Q: The target is a DUF5405 domain-containing protein: MSIHIEINNQYVITSDRYQFILQEKKTATSGKNEGKEWLDVVGYYPTIPKLISGLVLHDLLTSDLTGFAALEARIERMGKQCLDAFK

The starting antibody Fv is: VH: EVKLVESGGGLVKPGGSLKLSCAASGFLILKSKMSWIRQTPEKRLEWVATILVVVDQIYYPDSVKGRFTISKDNARNTLYLQMSSLRSGDTALYYCTRRSSGDEYDVVWGQGTTVTVSS VL: DVLMTQTPLSLPVSLGDQASISCRSSQSLVDGNGNTYFEWYLQKPGQSPKLLIYKVDFQASGVPDRFSGSGSGTDFTLKISRVEAEDLGVYYCFQHIGTTQTFGSGTKLEIK

The predicted pose of the binder on its target:
């Protein structure tokens, strides 16, 4: 079974047979590939709660203090997306 | 300028241990995906360890699992590979790499440090 | 485990020729979202490997337009439209789907 949950057009949650995968959408801002997208793996997790914790850690370590409110908004959206996926 | 410099290679007997270092400059390893990749005398490239530093997740192939340990020191901006129970098949040039996701996708390689496992 | 099989192992060419290198994986490198985790590297004599192509067909920074990648699923091809002397070296295909990483055995591009 695989899942696909996009969050805020910036993150994708997918799965393989054994784990959940958190990825970040990146877009090239220069060069021959400008405008083209790829996915960066943020982490691999056995459960959604651990994945959400990893997203929080990622956002804290890659942003500043003003990013904490934006992080809460992302967590709320991710939680809603996960709940919708289980319904 | 992004740069990786490996050190700590040398000659070691089978069963021995060795710790490799990879000094990073021009970026923070704290925000990076780092790997060790080795090149055998036959010129084959083999992955040996990865750390997703931001989330502290570590992966190894079965061939080195239990014998090798990747680690980092964020304050020194340095990646390590602790190798133990070394075998002749571990003889290789060991590269440190960073998989980046800045303005453009890139993978940076150091110049490598040689490990020779021989009686 | 994912095996990566490159052909040919040695590819002698004349300067100006087109060159083509194939790589086949033992399982699909495409995830459920359609992303493909496949790259090409070039190792010139005396140098470290360098990224040439990522995501099957995206040229890395500084890579000349004469290099192109193609393929899908399990079959991938690197083409060099007009070989130049600086293109000589060993080409490696590479997969990184999931948590594992595997290189092909390499293809040596050399002057005949």
């Amino acid at each position: 079974m695989s899942i696909h949950i996009e969050i805020n057009n910036q993150y994708v949650i997918t799965s393989d047979r054994y784990q959940f995968i958190l990825q970040e959408k990146k877009t090239a801002t220069s060069g021959k590939n400008e405008g083209k997208e790829w996915l960066d793996v943020v982490g691999y997790y056995p459960t959604i709660p651990k994945l959400i914790s990893g997203l929080v850690l990622h956002d804290l370590l890659t942003s500043d203090l003003t990013g904490f409110a934006a992080l809460e908004a992302r967590i709320e959206r991710m939680g809603k997306q996960c709940l919708d996926a289980f319904k | 300028e992004v740069k990786l410099v490996e050190s700590g290679g040398g000659l070691v007997k089978p069963g021995g241990s060795l710790k490799l270092s990879c000094a990073a400059s021009g970026f923070l390893i704290l925000k990076s995906k780092m790997s060790w990749i080795r090149q055998t005398p036959e010129k084959r490239l083999e992955w040996v360890a990865t750390i997703l530093v931001v989330v502290d997740q570590i992966y190894y192939p079965d061939s080195v699992k239990g014998r090798f340990t990747i680690s980092k020191d964020n304050a020194r901006n340095t990646l390590y590979l602790q190798m133990s129970s070394l075998r002749s098949g571990d003889t290789a040039l060991y590269y440190c790499t960073r998989r980046s996701s800045g303005d453009e996708y890139d993978v940076v390689w150091g110049q490598g440090t040689t490990v020779t496992v021989s009686s | 485990d994912v095996l990566m099989t490159q052909t040919p192992l040695s590819l002698p060419v004349s300067l100006g020729d087109q060159a083509s290198i194939s790589c086949r994986s033992s399982q699909s490198l495409v995830d459920g979202n359609g992303n493909t985790y496949f790259e090409w590297y070039l190792q010139k004599p005396g140098q470290s490997p360098k990224l040439l192509i990522y995501k099957v067909d995206f040229q890395a920074s500084g890579v000349p337009d004469r290099f192109s990648g193609s393929g899908s699923g399990t079959d991938f091809t690197l083409k060099i439209s007009r070989v130049e002397a600086e293109d000589l070296g060993v080409y490696y295909c590479f997969q990184h789907i999931g948590t594992t990483q595997t290189f092909g055995s390499g293809t040596k591009l050399e002057i005949k």

How does it sit?

A: All structures and binding effects here are computed estimates, untested by experiment. Numbering is sequential along each chain; binder residues carry VH or VL, and unlabelled residues are the target's. VH CDR2 and VL CDR3 surround Tyr44, while VH CDR3 lies against Trp38 and the stretch from Lys26 to Gly31. VH Lys33 forms a salt bridge with Asp40.

Q: What does VH p.Ser101Asn do?

A: This CDR3 serine touches Lys26 and hydrogen-bonds to Asp40. Predicted affinity is essentially unchanged. Asparagine finds no stable contact, suggesting the serine's interactions are dispensable. Only improvements carry forward, so the start remains the current lead.

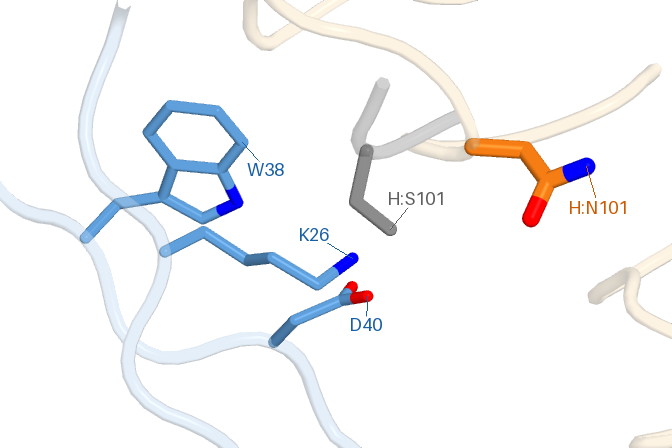
VH p.Ser101Asn, old side chain gray and new orange, with target Lys26, Trp38 and Asp40 in blue. Throughout, dashed lines are the polar contacts of just the one model drawn; the text follows the consensus of the predictions, so the two can differ.

Q: And VL p.Tyr37Ser/p.Gly98Leu?

A: The CDR1 tyrosine hydrogen-bonds to Gln23, and the CDR3 glycine's backbone to Tyr44. The predicted effect is neutral. Serine loses the Gln23 bond, while leucine keeps the backbone bond and reaches Asp16, perhaps compensating.

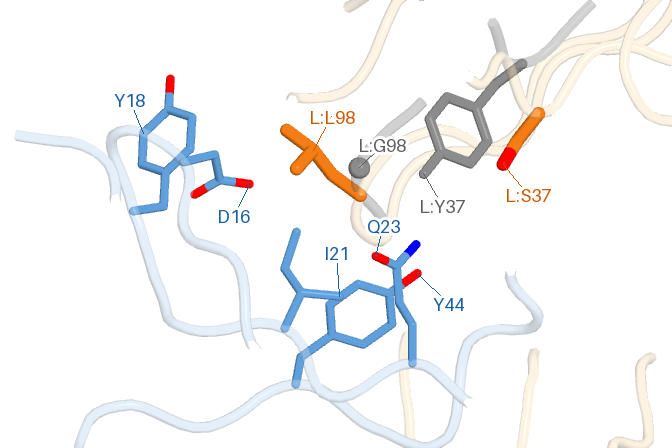
VL p.Tyr37Ser/p.Gly98Leu with target Asp16, Gln23 and Tyr44.

Q: What about VH p.Glu104Ile/VL p.Phe58Lys?

A: The glutamate hydrogen-bonds to Ser30 and Gly31; the CDR2 phenylalanine rests against Asn33 and Lys36. Predicted affinity decreases, and no reliable pose emerges. Losing either polar bonds or aromatic packing could be responsible.

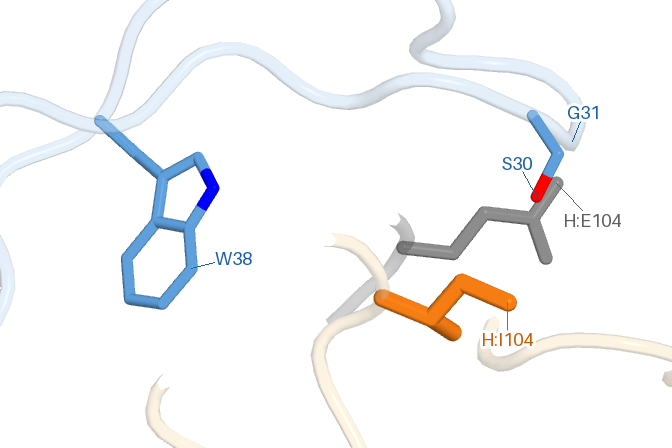
VH p.Glu104Ile with target Ser30, Gly31 and Trp38.

Q: How does VH p.Ser101Pro fare?

A: Replacing the serine beside Lys26 and Asp40 this way is strongly disfavored by the calculation. Placement becomes uncertain. Since asparagine is tolerated, proline's rigid ring or missing backbone NH is the likelier problem.

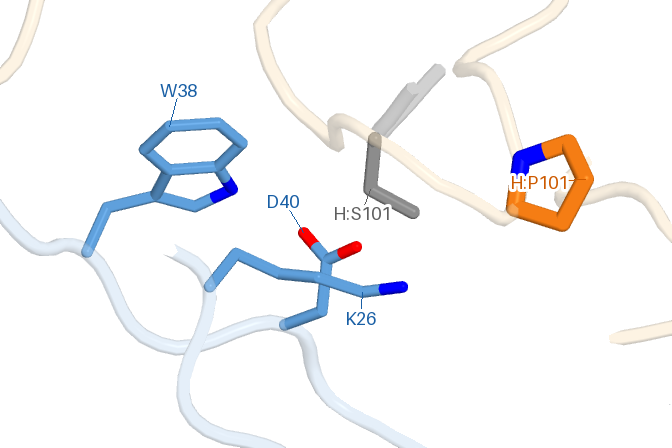
VH p.Ser101Pro with target Lys26, Trp38 and Asp40.

Q: And VH p.Leu52Ile?

A: This CDR2 leucine lies against Tyr44. The design performs about equally in silico. Isoleucine keeps Tyr44 and adds Val42, but VH Val55 loses Val42 and the VH Lys33 salt bridge disappears, possibly an even trade.

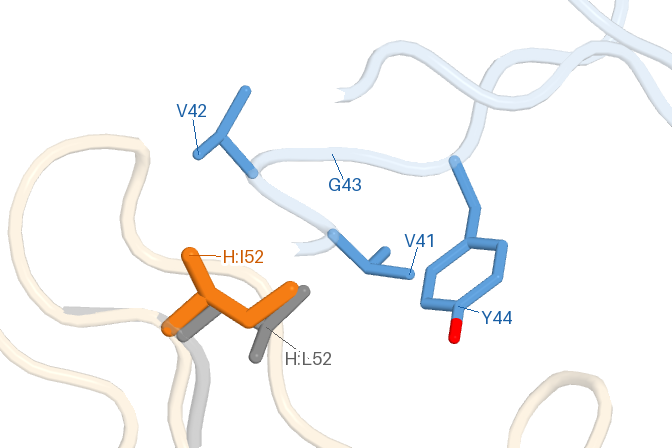
VH p.Leu52Ile with target Val42 and Tyr44.

Q: What happens with VH p.Tyr105Thr/VL p.Gly98Asn?

A: The tyrosine meets Trp38, and the glycine's backbone bonds to Tyr44. The predicted effect is strongly negative, with no dependable pose. Threonine may be too small to cover the tryptophan, though this design cannot separate the edits.

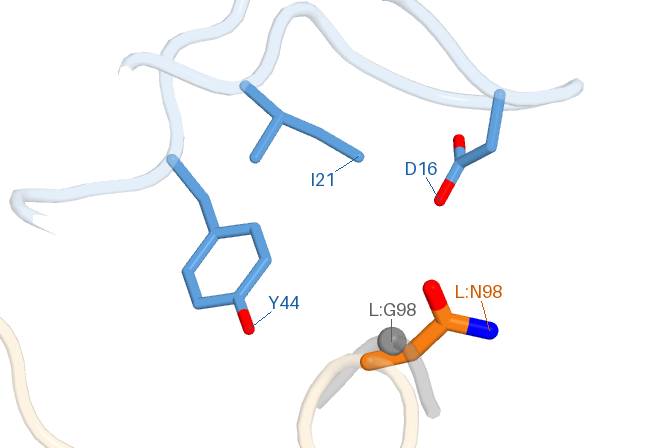
VL p.Gly98Asn with target Asp16, Ile21 and Tyr44.

Q: And VH p.Ser101Ile/p.Asp103Ser?

A: The original serine contacts Lys26 and Asp40; the aspartate bonds to Thr29 through both backbone and side chain. Predicted affinity decreases sharply. The binding geometry is unresolved, but together the edits may distort CDR3.

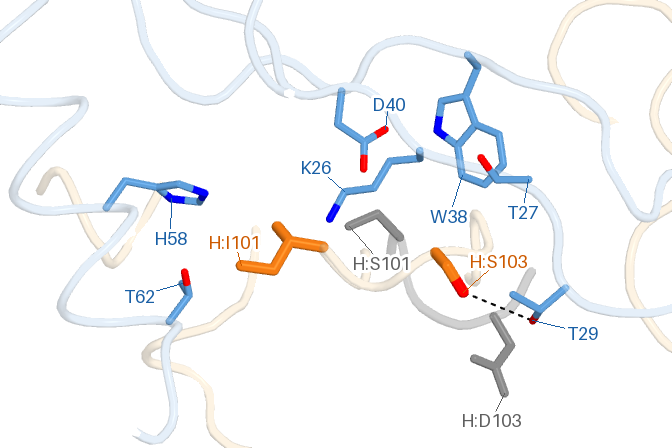
VH p.Ser101Ile/p.Asp103Ser with target Lys26, Thr29 and Asp40.

Q: What about VL p.Asp31Asn/p.Asn35Met?

A: In CDR1, the aspartate grazes Gln23 and the asparagine touches Leu39. The calculation has no real preference. Methionine spans Trp38 and Leu39, while the new asparagine only brushes the target. Several VH CDR3 contacts disappear, perhaps cancelling the added packing.

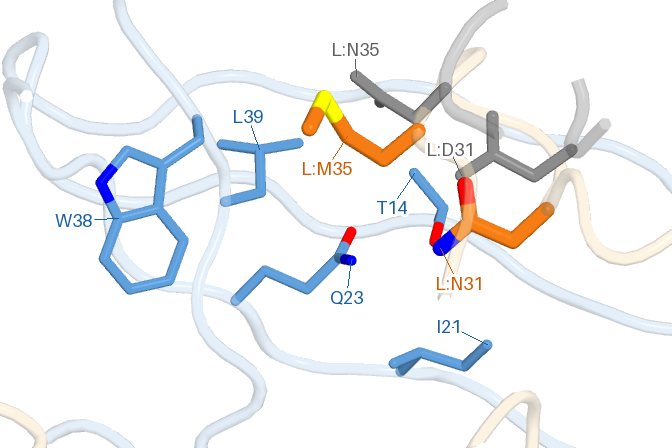
VL p.Asp31Asn/p.Asn35Met with target Gln23, Trp38 and Leu39.

Q: How does VH p.Lys31Met/p.Glu104Tyr do?

A: The CDR1 lysine skims Leu61, and the glutamate bonds to Ser30 and Gly31. This design greatly underperforms in silico and lacks a trustworthy pose. Both designs removing that acid suffer, hinting that the target loop prefers a carboxylate to a hydrophobic or aromatic group.

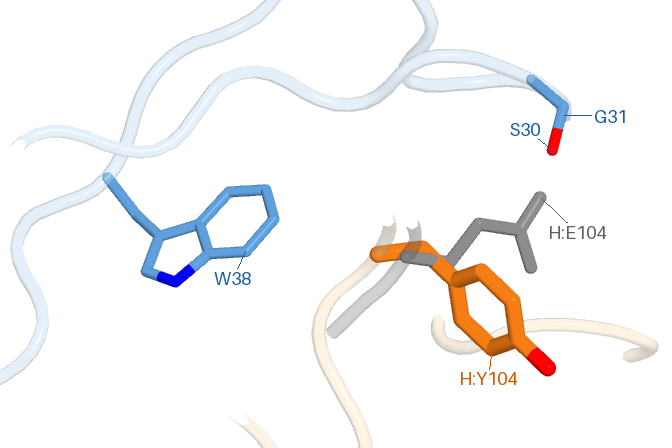
VH p.Glu104Tyr with target Ser30, Gly31 and Trp38.

Q: And VH p.Gln57Ala/p.Tyr105Trp?

A: The glutamine lies along Gly43 and Tyr44, bonding to the latter's backbone; the binder's tyrosine touches Trp38. The pair is heavily disfavored by the calculation, and its placement is unclear. Alanine's inability to make that bond could matter, as could tryptophan's bulk.

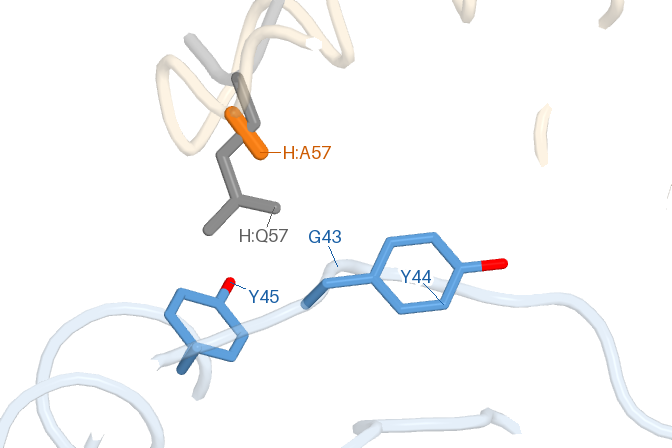
VH p.Gln57Ala with target Gly43, Tyr44 and Tyr45.

Q: What of VH p.Leu52Gln/p.Gln57Tyr?

A: Both original residues press against Tyr44. The predicted effect is negative. Without a settled pose the cause is speculative: one edit makes a hydrophobic contact polar, and the other replaces a hydrogen-bonding amide with a ring.

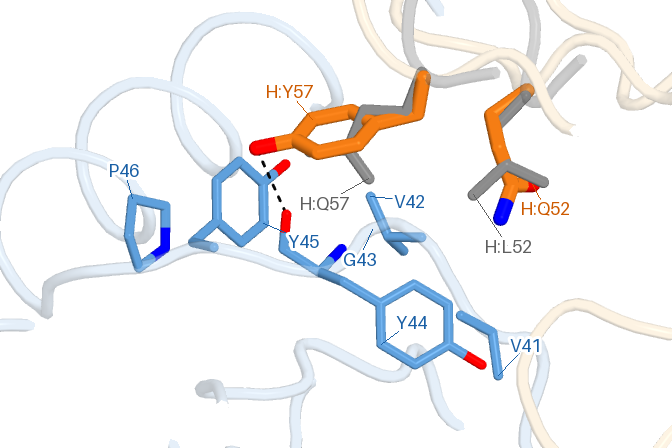
VH p.Leu52Gln/p.Gln57Tyr with target Val42, Gly43 and Tyr44.

Q: And VH p.Gly102Arg/p.Tyr105Arg?

A: The glycine just reaches Trp38, which the tyrosine contacts more fully. Predicted affinity decreases. No convincing arrangement appears; two long cations may crowd the loop or repel nearby Lys26.

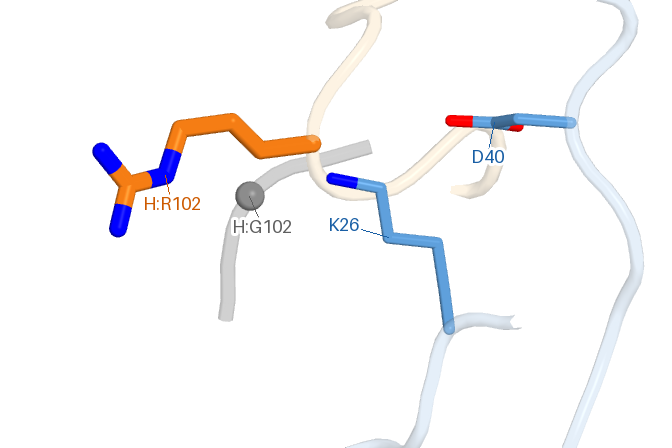
VH p.Gly102Arg with target Lys26 and Asp40.

Q: What does VL p.Thr99Lys do?

A: This CDR3 threonine sits against Tyr44. Predicted affinity increases, making this the current lead. Lysine's longer chain probably helps by keeping Tyr44 contact while its amine hydrogen-bonds to Gln19. Elsewhere, VH Ser100 gains a bond to Trp38, and VH Ser101 releases Lys26 and Asp40.

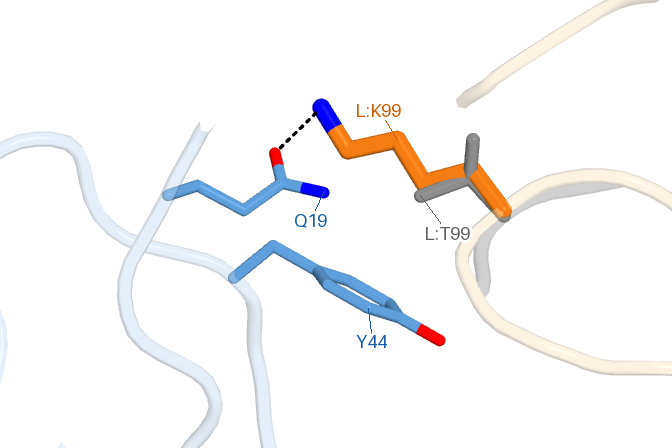
VL p.Thr99Lys with target Gln19 and Tyr44.

Q: On that background, what about VH p.Asp103Asn/VL p.Gly98Asn?

A: Both original residues make backbone hydrogen bonds, the aspartate to Thr29 and the glycine to Tyr44. The design outperforms the current lead in silico and replaces it. VH Asn103 touches Thr29 and bonds through its backbone to Trp38, VL Asn98 meets Asp16, and VH Gly102 gains a backbone bond to Lys26. VH CDR3 may be better seated, but neither edit earns sole credit. Tolerance of VL Asn98 here suggests VH p.Tyr105Thr drove that earlier loss.

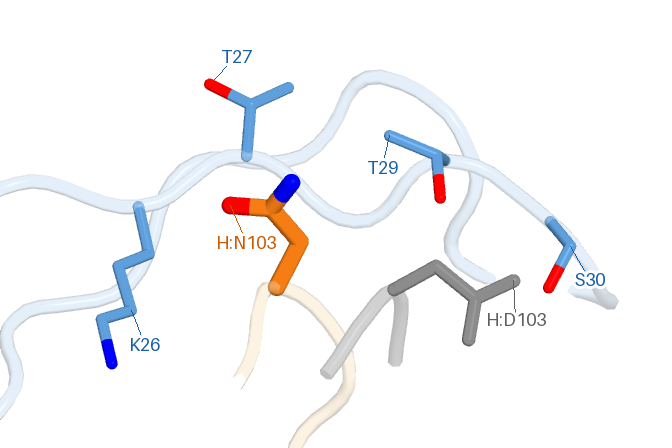
VH p.Asp103Asn with target Lys26, Thr27 and Thr29.

Q: And VH p.Tyr59Asn?

A: This CDR2 tyrosine leans on Tyr44. Predicted affinity decreases steeply, leaving the pose undetermined. As a lone edit, it suggests Tyr44 needs a broad aromatic partner that a small amide cannot replace.

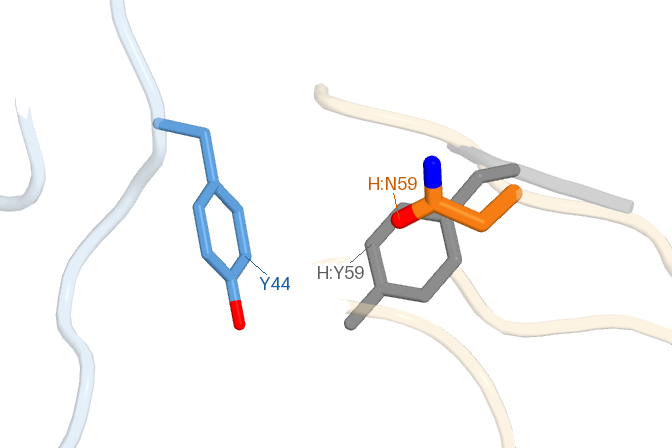
VH p.Tyr59Asn with target Tyr44.

Q: How about VH p.Gly102Ala?

A: The glycine's backbone bonds to Lys26. The edit is disfavored by the calculation. That bond survives, but VH Asn103 loses its Thr29 contact and Trp38 bond, and VH Glu104 approaches like-charged Asp40, which loses its salt bridge. The added methyl probably reshapes the loop.

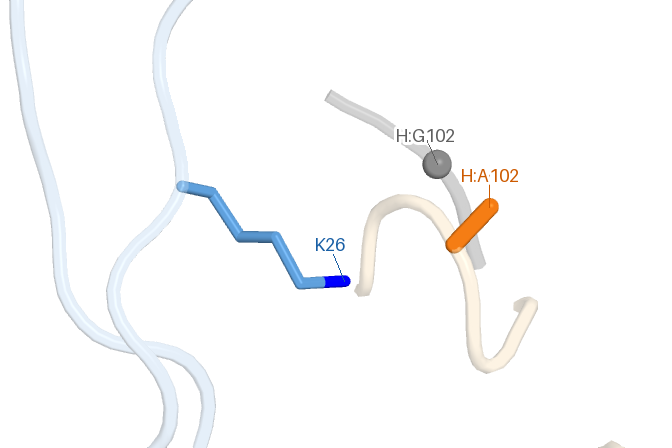
VH p.Gly102Ala with target Lys26.

Q: And VH p.Glu104Asp/VL p.Asn35Ser?

A: The glutamate now touches Ala28 and bonds to Thr29 and Ser30; the asparagine contacts Leu39 and bonds to its backbone. The predicted effect is positive, and both edits join the current lead. Aspartate concentrates its bonds on Thr29, serine still touches Leu39, and VH Asn103 gains Thr27. The shorter acid may fit more snugly, although the edits' contributions are not separated.

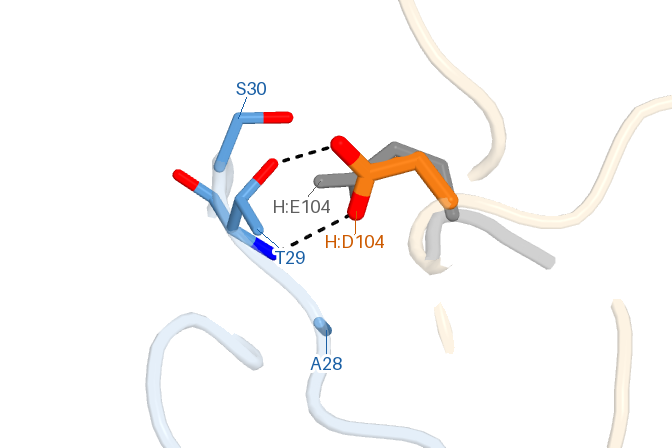
VH p.Glu104Asp with target Ala28, Thr29 and Ser30.

Q: Which design is best overall?

A: The one carrying VH p.Asp103Asn/p.Glu104Asp and VL p.Asn35Ser/p.Gly98Asn/p.Thr99Lys. It far outperforms the start in silico, with moderate confidence in its modelled interface.

Its sequence is: VH: EVKLVESGGGLVKPGGSLKLSCAASGFLILKSKMSWIRQTPEKRLEWVATILVVVDQIYYPDSVKGRFTISKDNARNTLYLQMSSLRSGDTALYYCTRRSSGNDYDVVWGQGTTVTVSS VL: DVLMTQTPLSLPVSLGDQASISCRSSQSLVDGNGSTYFEWYLQKPGQSPKLLIYKVDFQASGVPDRFSGSGSGTDFTLKISRVEAEDLGVYYCFQHINKTQTFGSGTKLEIK

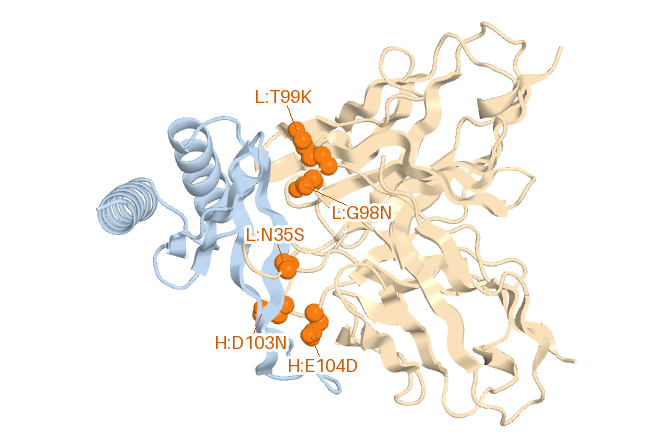
The final complex, target pale blue and binder pale orange, with side chains differing from the start as orange spheres.

Q: What does this target want from a binder?

A: The predictions favor packing around Tyr44 and Trp38, bordered by hydrogen bonds. At Tyr44, that means aromatic VH Tyr59, leucine or isoleucine at VH 52, the amide of VH Gln57, and VL Lys99 reaching on to Gln19. At Trp38, they favor VH Tyr105, supported by VL Tyr54 and VL Phe58. Along Lys26 to Thr29, they prefer flexible VH Gly102 followed by compact, polar VH Asn103 and acidic VH Asp104.

They disfavor proline at VH 101, a side chain at VH 102 and losing the ring at VH 59. Less certainly, since the evidence comes from paired edits, they also argue against replacing VH Gln57 or VH Tyr105, or removing the acid at VH 104.